A phenylalanine on one of the target's strands offers an aromatic ring to a binding site otherwise rich in arginine and lysine. The target is a putative ATP-dependent zinc protease domain-containing protein from Roseibacillus persicicus, and its partner is a 74-residue helical minibinder. All structures and binding outcomes here are computer predictions, not measurements.

Target sequence: MKDYRIARIEKQAEAVWGKDRSPKEMLVIGRREWIGLPQLGVSALHGKIDTGAYRSSLHAEQVEAFMREDEEWVRFITHSQDGREVACQCEVAFRKRVKSSNGEARERYFLRTKFRTPRGLEWPVLVSLADRSEMTFPLLIGRRALSRRFVVDTSQSHLLGSQGDLTGKHWKRKRKENQQGE

Starting binder: GLFEELEELLEEAEELGEKYVDLKKIKKLGNQMLKKVDENENASDLAEEMLNKVEEGEFKEAREYFRKVAEEVR

Folding the sequences together gives this model.
């Protein structure tokens, strides 16, 4: 990433969302960004920005519904960026039949969760679960997740920060010591 | 129906505060509303914002979004 763009976005995020991370004006992002899903235990995924899609979609395998305290939940496997399996659980917002690219209608789970940027901005999103094992990006970020928060510069990538900023390995570039040297 | 029940619960939440209301039921009915309006992007946007405000404990704003959803679908 370019130094001047990173510094500009850090200043914009601090000025726009402040301490409570409530948006006051939109930030510029690239056509692909690193995104965490902290409530699912996913530290970093490579997300494709796709304004042609309304809803965001997350790669999921072994999707299985279960009941917890009289609420429907789903468990599933996704993968962090380094390829490790991440076991996730989340309460189901709703299920809906959705037509796949091959024309078959399949039931998909929709979850309310949060996206997190490398610099700590978080916001709620609705994400469908889909088998994206043959896709380049495990996370597709639809226009609803961007609405009123971001403007896309399709010539750029990773304007919000690096994968390491999300995993903590590069968080100490600001000259603060890392206690573990991660 | 769903909209009337949700409206009553949101009104109660604004008046009494979240400690005295069934937040699980509000969120459950809100998710049912999201499913019902999913094919209408304008209504879906508003319904998600309503639920976001419920989760933040901002029930006055949640009610404002609820009214906009109802207006959008009727």
């Amino acid at each position: 990433m370019k130094d001047y763009r990173i510094a500009r976005i850090e200043k914009q995020a601090e000025a726009v969302w402040g301490k409570d991370r409530s948006p006051k004006e939109m930030l510029v992002i690239g056509r692909r960004e690193w995104i965490g899903l902290p409530q699912l235990g996913v530290s970093a995924l490579h997300g494709k920005i796709d304004t042609g899609a309304y809803r965001s979609s997350l790669h999921a395998e072994q999707v299985e519904a279960f009941m917890r305290e009289d609420e429907e939940w789903v468990r599933f496997i996704t993968h962090s960026q380094d390829g490790r399996e991440v076991a996730c659980q989340c309460e189901v917002a709703f299920r809906k039949r959705v037509k796949s690219s091959n024309g078959e209608a399949r039931e998909r789970y929709f979850l309310r969760t949060k996206f997190r940027t490398p610099r700590g901005l978080e916001w709620p999103v609705l994400v469908s679960l889909a088998d994206r094992s043959e896709m380049t990006f495990p996370l597709l970020i639809g226009r609803r997740a961007l609405s009123r928060r971001f403007v896309v510069d399709t010539s750029q990538s990773h304007l919000l920060g690096s994968q390491g900023d999300l995993t903590g390995k590069h968080w100490k570039r600001k000259r603060k010591e890392n206690q573990q040297g991660e | 129906g769903l909209f009337e029940e949700l409206e009553e619960l949101l009104e109660e939440a604004e008046e009494l505060g979240e400690k005295y209301v069934d937040l699980k039921k509000i969120k459950k009915l809100g998710n049912q509303m999201l499913k019902k309006v999913d094919e209408n992007e304008n209504a879906s946007d508003l319904a998600e914002e309503m639920l976001n405000k419920v989760e933040e404990g901002e029930f006055k704003e949640a009610r404002e979004y609820f009214r906009k959803v109802a207006e959008e679908v009727r």

## Variant 1

We substitute K to M at position 35 and L to M at position 51, and the binder is predicted to bind less readily. The methionines keep the old packing against target F94 and R112, but M35 cannot make the lysine's hydrogen bond to the backbone of target R95, a plausible cost. The start remains our working design.

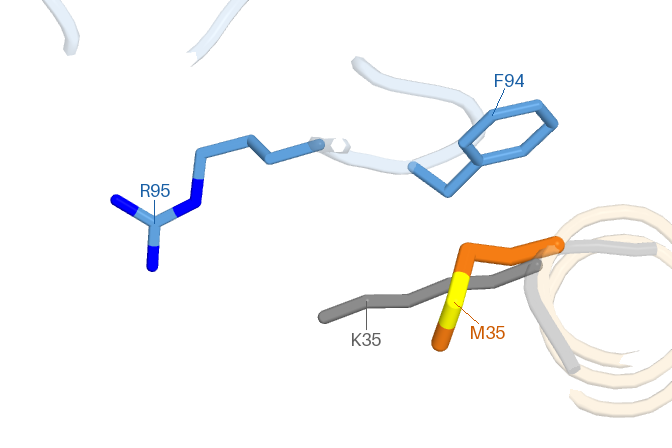
K to M at position 35 near target F94 and R95, with the old side chain gray, the new one orange and target residues blue. Each close-up shows one of several predicted models, with close polar atoms joined by dashes; a bond that most other predictions lack is treated as absent in the text.

## Variant 2

With L to A at position 34 and E to D at position 39, modelled binding is looser. Binder D39 preserves the salt bridge to target K96, whereas A34 hardly reaches target F94, where leucine rested. Lost hydrophobic contact is the likelier cause, and we keep neither substitution.

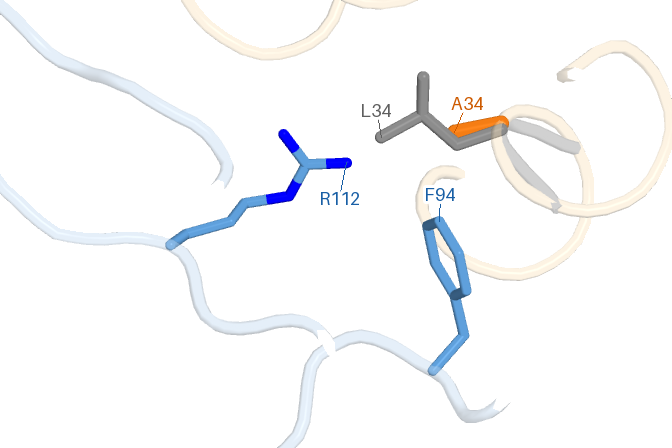
L to A at position 34 near target F94 and R112, with the old binder laid onto the new pose.

## Variant 3

E to Y at position 49 and L to D at position 51 are expected to leave the binder far less able to bind. Position 49 trades a salt bridge with target R144 for a hydrogen bond to R148. Binder D51 gains a salt bridge to target R112, but neighbouring binder N52 loses its contacts with R112 and P124. The new charge pair apparently cannot repay these losses.

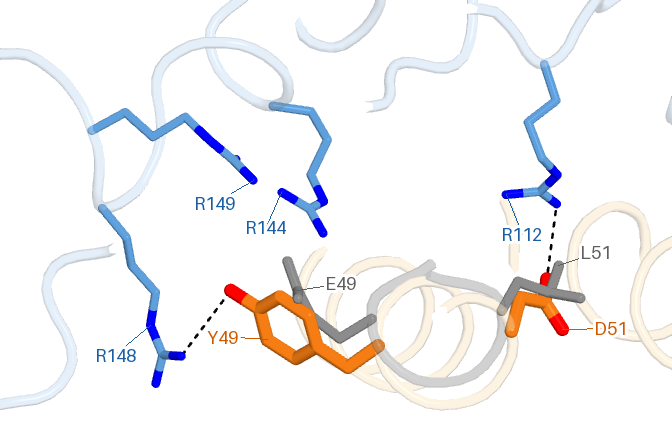
E to Y at position 49 and L to D at position 51, with target R112, R144 and R148.

## Variant 4

The form with K to E at position 35 and D to E at position 45 is predicted to grip about as tightly as the working design. The longer E45 moves its salt bridge from target R144 to R148. The substituted positions lose hydrogen bonds to target R95 and Y54, while binder S44 gains them to Y54 and R55, perhaps compensating. The working design stays.

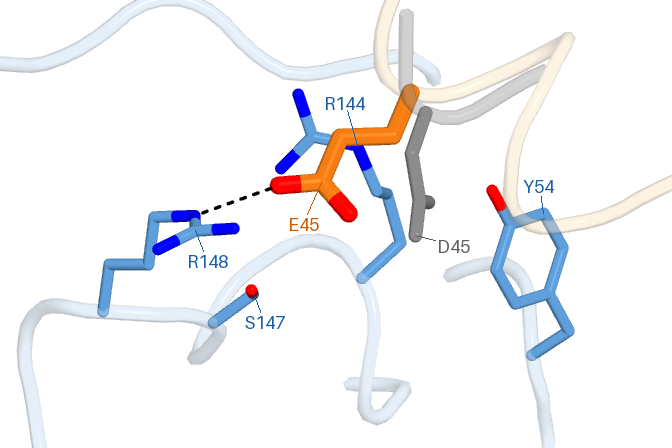
D to E at position 45, with target Y54, R144 and R148.

## Variant 5

For S to I at position 44 and D to A at position 45, the computed outcome is strongly negative. Binder I44 lies against target Y54, as serine did. A45 touches target W17 and R144 but gives up the salt bridge to R144 and the hydrogen bonds to Y54, suggesting that packing alone serves this polar spot poorly.

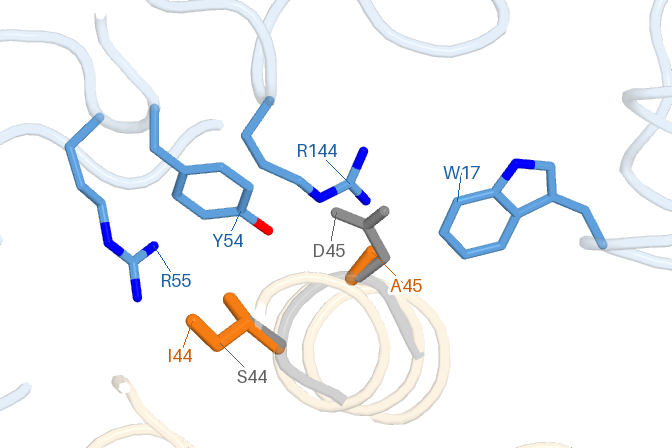
S to I at position 44 and D to A at position 45 near target W17, Y54 and R144, with the old binder laid onto the new pose.

## Variant 6

According to the prediction, D to F at position 38 with E to N at position 49 binds better than the working design. In the binder's loop, D38 formed salt bridges with target R55 and K96. F38 instead nestles among target R55, F94, K96, V98 and F110. Arginine and lysine have long nonpolar stems, so a patch that looks charged can also accommodate a ring.

Binder N49 replaces its salt bridge with hydrogen bonds to target R144 and the V16 backbone, so the credit cannot be assigned to either alone. Both substitutions enter the working design.

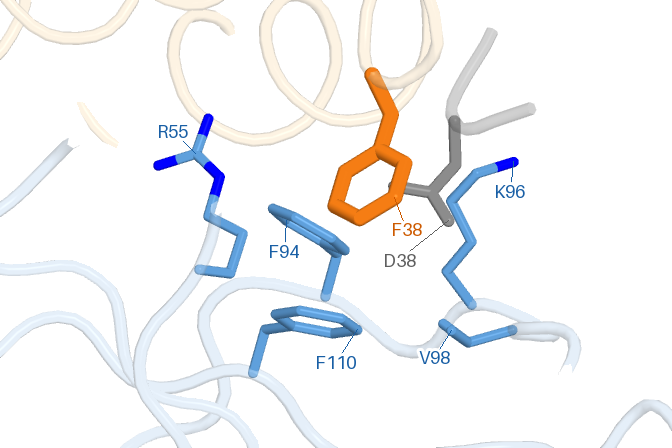
D to F at position 38, with target R55, F94, K96, V98 and F110.

## Variant 7

We substitute L to D at position 34 and D to N at position 45, and the binder is predicted to bind far less readily. It cannot be placed reliably on the target, so only the old contacts guide us. A charge now replaces the leucine that met target F94 and L126, and the charge that paired with target R144 is gone. Either could be damaging.

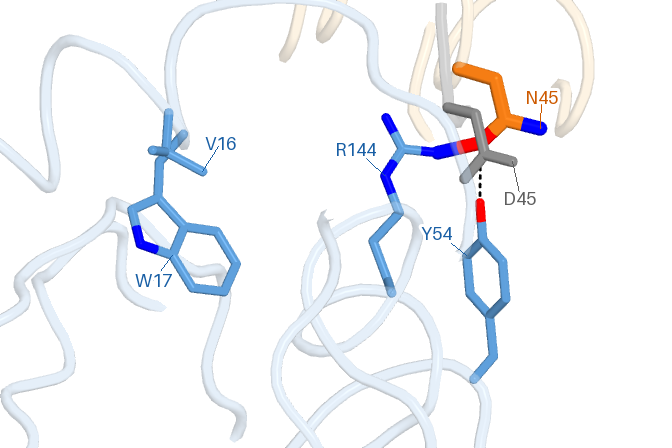
D to N at position 45, with target W17, Y54 and R144.

## Variant 8

With L to M at position 34 and E to D at position 39, modelled binding is tighter. Binder M34 stays on target F94 and contacts R112 in place of L126, while either acid at position 39 only grazes target K96. D39 also appeared in variant 2, beside alanine, which hints that hydrophobic bulk at position 34 matters, although the backgrounds differ. We carry both forward.

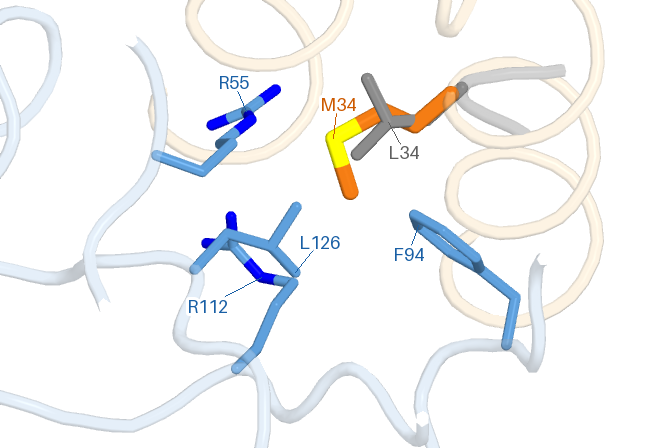
L to M at position 34, with target F94, R112 and L126.

## Variant 9

D to E at position 45, N to L at position 49, Y to I at position 65 and K to L at position 68 are expected to leave the binder much less able to bind. These positions lose hydrogen bonds to target Y54, R144, D20 and A15, respectively. New salt bridges and nonpolar contacts appear, but seem an inadequate exchange. None of the four is kept.

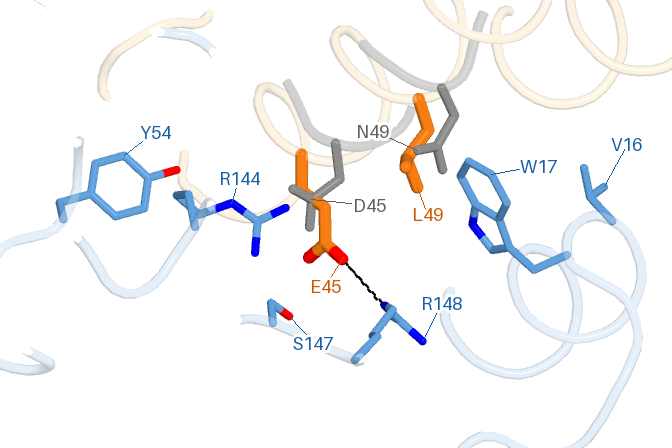
D to E at position 45 and N to L at position 49, with target W17, Y54, R144 and R148.

## Variant 10

The form with K to R at position 24, M to L at position 34, K to Q at position 35 and A to V at position 70 is predicted to grip less tightly. Binder R24 largely loses touch with target E71, and L34 swaps target R112 for L126. Binder Q35 preserves the lysine's contacts, and position 70 has no lasting contact either way. These small changes single out no cause.

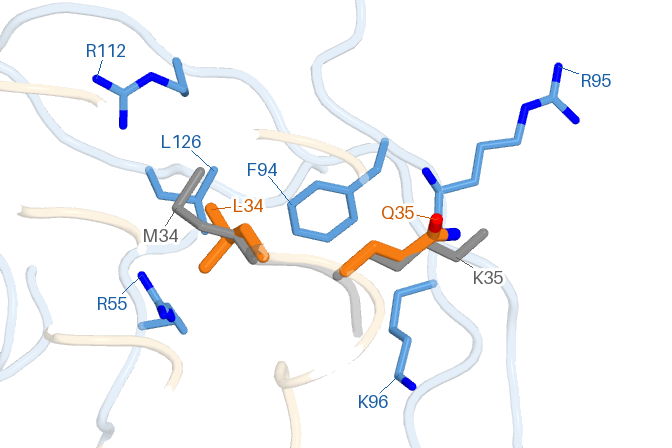
M to L at position 34 and K to Q at position 35, with target F94, R95, R112 and L126.

## Variant 11

For K to R at position 28, M to L at position 34, N to D at position 40 and E to M at position 48, the computed outcome is positive. Binder E48 had salt bridges to target R55 and R144, whereas M48 lies across target R112, P124, V125 and L126. The binder shifts, and its L34 now reaches target F94, R112 and L126 together. Binder R28 keeps the salt bridge to target E71, and D40 only brushes target Y54.

A broader hydrophobic contact is a reasonable explanation, though no substitution is tested alone. All four join the working design.

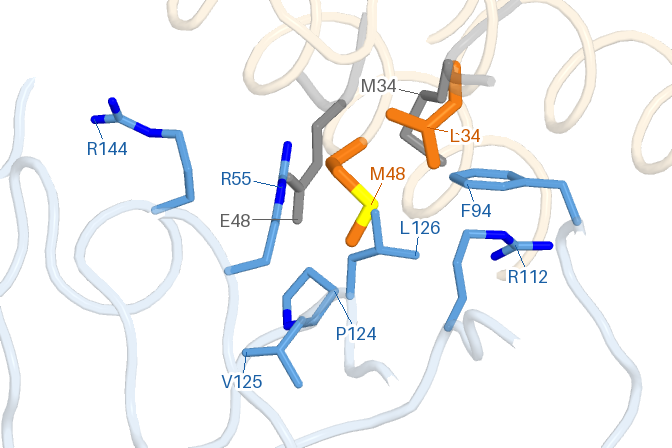
E to M at position 48 and M to L at position 34, with target F94, R112, P124, V125 and L126.

## Variant 12

According to the prediction, a variant with E to Q at position 41, L to F at position 46, L to E at position 51 and Y to V at position 65 binds far worse. No trustworthy arrangement of the complex emerges. Binder E41 had paired with target R143 and R144, which neutral glutamine cannot do by charge, and position 51 again receives an acid. Binder positions 46 and 65 had no stable target contact, but could affect the binder's own fold.

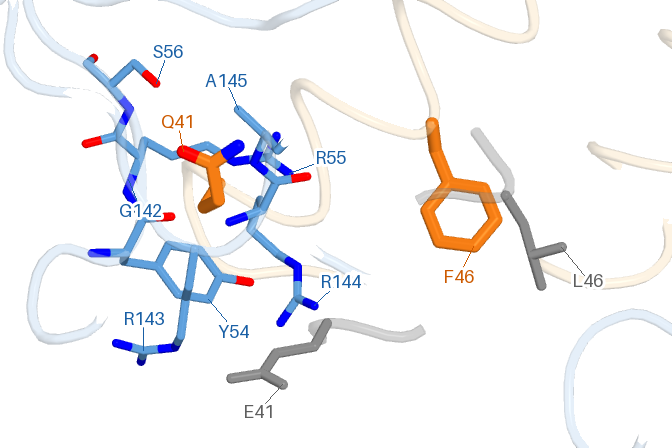
E to Q at position 41 and L to F at position 46 near target Y54, R143 and R144, with the variant laid onto the earlier pose.

## Variant 13

We substitute K to E at position 35, F to D at position 38, L to Y at position 46 and M to E at position 48, and the binder is predicted to bind far less readily. It repositions, and the restored acids recover their salt bridges to target R55, K96 and R144. Most of the packing from binder F38 and M48 disappears, as does the hydrogen bond to target R95. That packing appears to be worth more than the charge pairs.

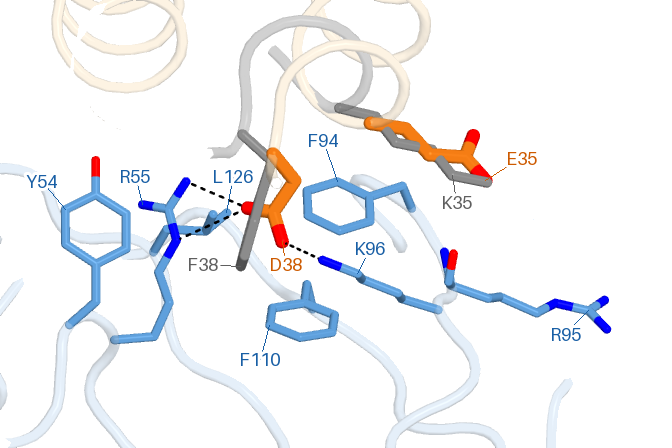
F to D at position 38 and K to E at position 35, with target R55, F94, R95, K96 and F110.

## Variant 14

With K to N at position 24 and E to D at position 55, modelled binding is about the same. Binder N24 gives up a salt bridge to target E69 and rests against E71, while the shorter D55 still pairs with target R112. Both positions seem to allow some latitude, but the working design is unchanged.

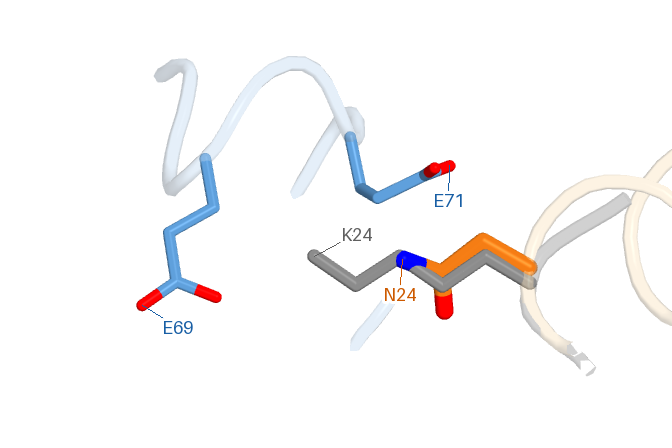
K to N at position 24, with target E69 and E71.

## Variant 15

K to M at position 35, D to E at position 39, D to E at position 45 and M to E at position 48 are expected to leave the binder much less able to bind. Binder E48 returns to target R55 and R144, abandoning the patch around P124, and M35 loses the hydrogen bond to target R95. Binder F38 is still present, so the ring alone does not offset these changes.

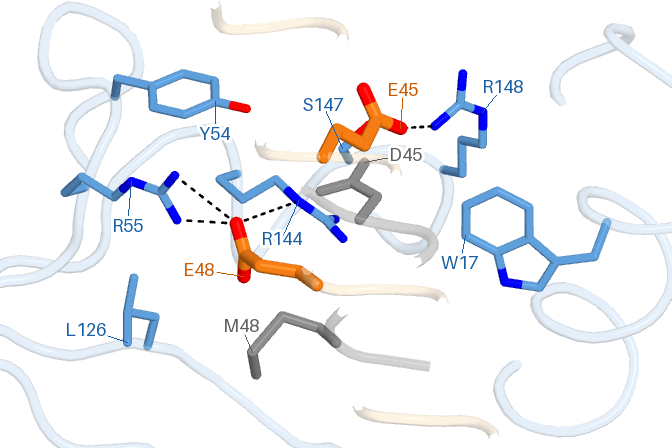
M to E at position 48 and D to E at position 45, with target R55, L126, R144 and R148.

## Variant 16

The form with F to L at position 38 and M to W at position 48 is predicted to grip far less tightly. Binder L38 lacks the ring's contacts with target Y54 and L126. W48 meets the same target residues as methionine, but the binder moves, and its N31 and L34 lose contacts with target R112. Both substitutions are hydrophobic, so size and shape probably matter too.

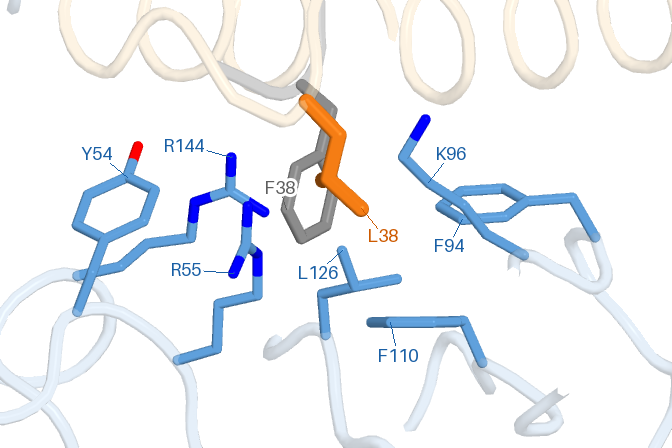
F to L at position 38, with target Y54, R55, F94, K96, F110 and L126.

## What the predictions favor

Variant 11 is the best design overall, with far better predicted binding than the start. It differs from the start in carrying R28, F38, D39, D40, M48 and N49.

Final binder: GLFEELEELLEEAEELGEKYVDLKKIKRLGNQMLKKVFDDENASDLAMNMLNKVEEGEFKEAREYFRKVAEEVR

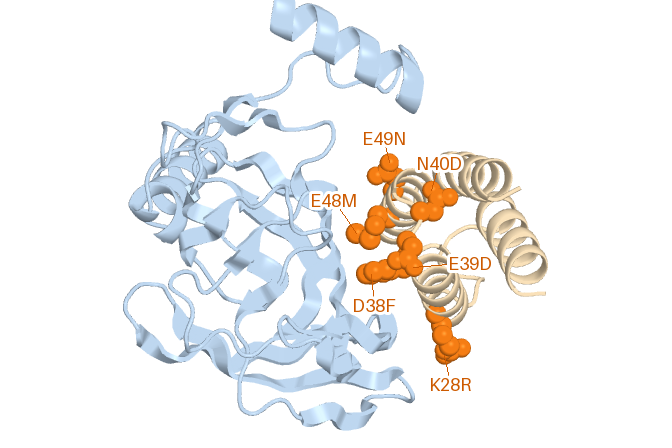
The final complex, with the target pale blue, the binder pale orange and side chains that differ from the start as orange spheres.

Because substitutions always come in groups, preferences at single positions are inferences. The predictions favor a hydrophobic centre on the binder: leucine or methionine at position 34 against target F94, phenylalanine at 38 among target Y54, F94, K96 and F110, and methionine at 48 over target P124 to L126. Leucine at 51 adds packing against target R112.

Around that centre, they favor acids at binder positions 41, 45 and 55, facing target R143, R144, R148 and R112. Lysine at 35 supplies a hydrogen bond to the target backbone, though one variant loses it without a net cost.

They disfavor variants with alanine or aspartate at 34, an acid at 51, a neutral residue at 41 or 45, or leucine at 38 combined with tryptophan at 48. Above all, avoid answering every positive charge on this target with an acid: at binder positions 38 and 48, the predictions prefer well-fitted nonpolar side chains to salt bridges.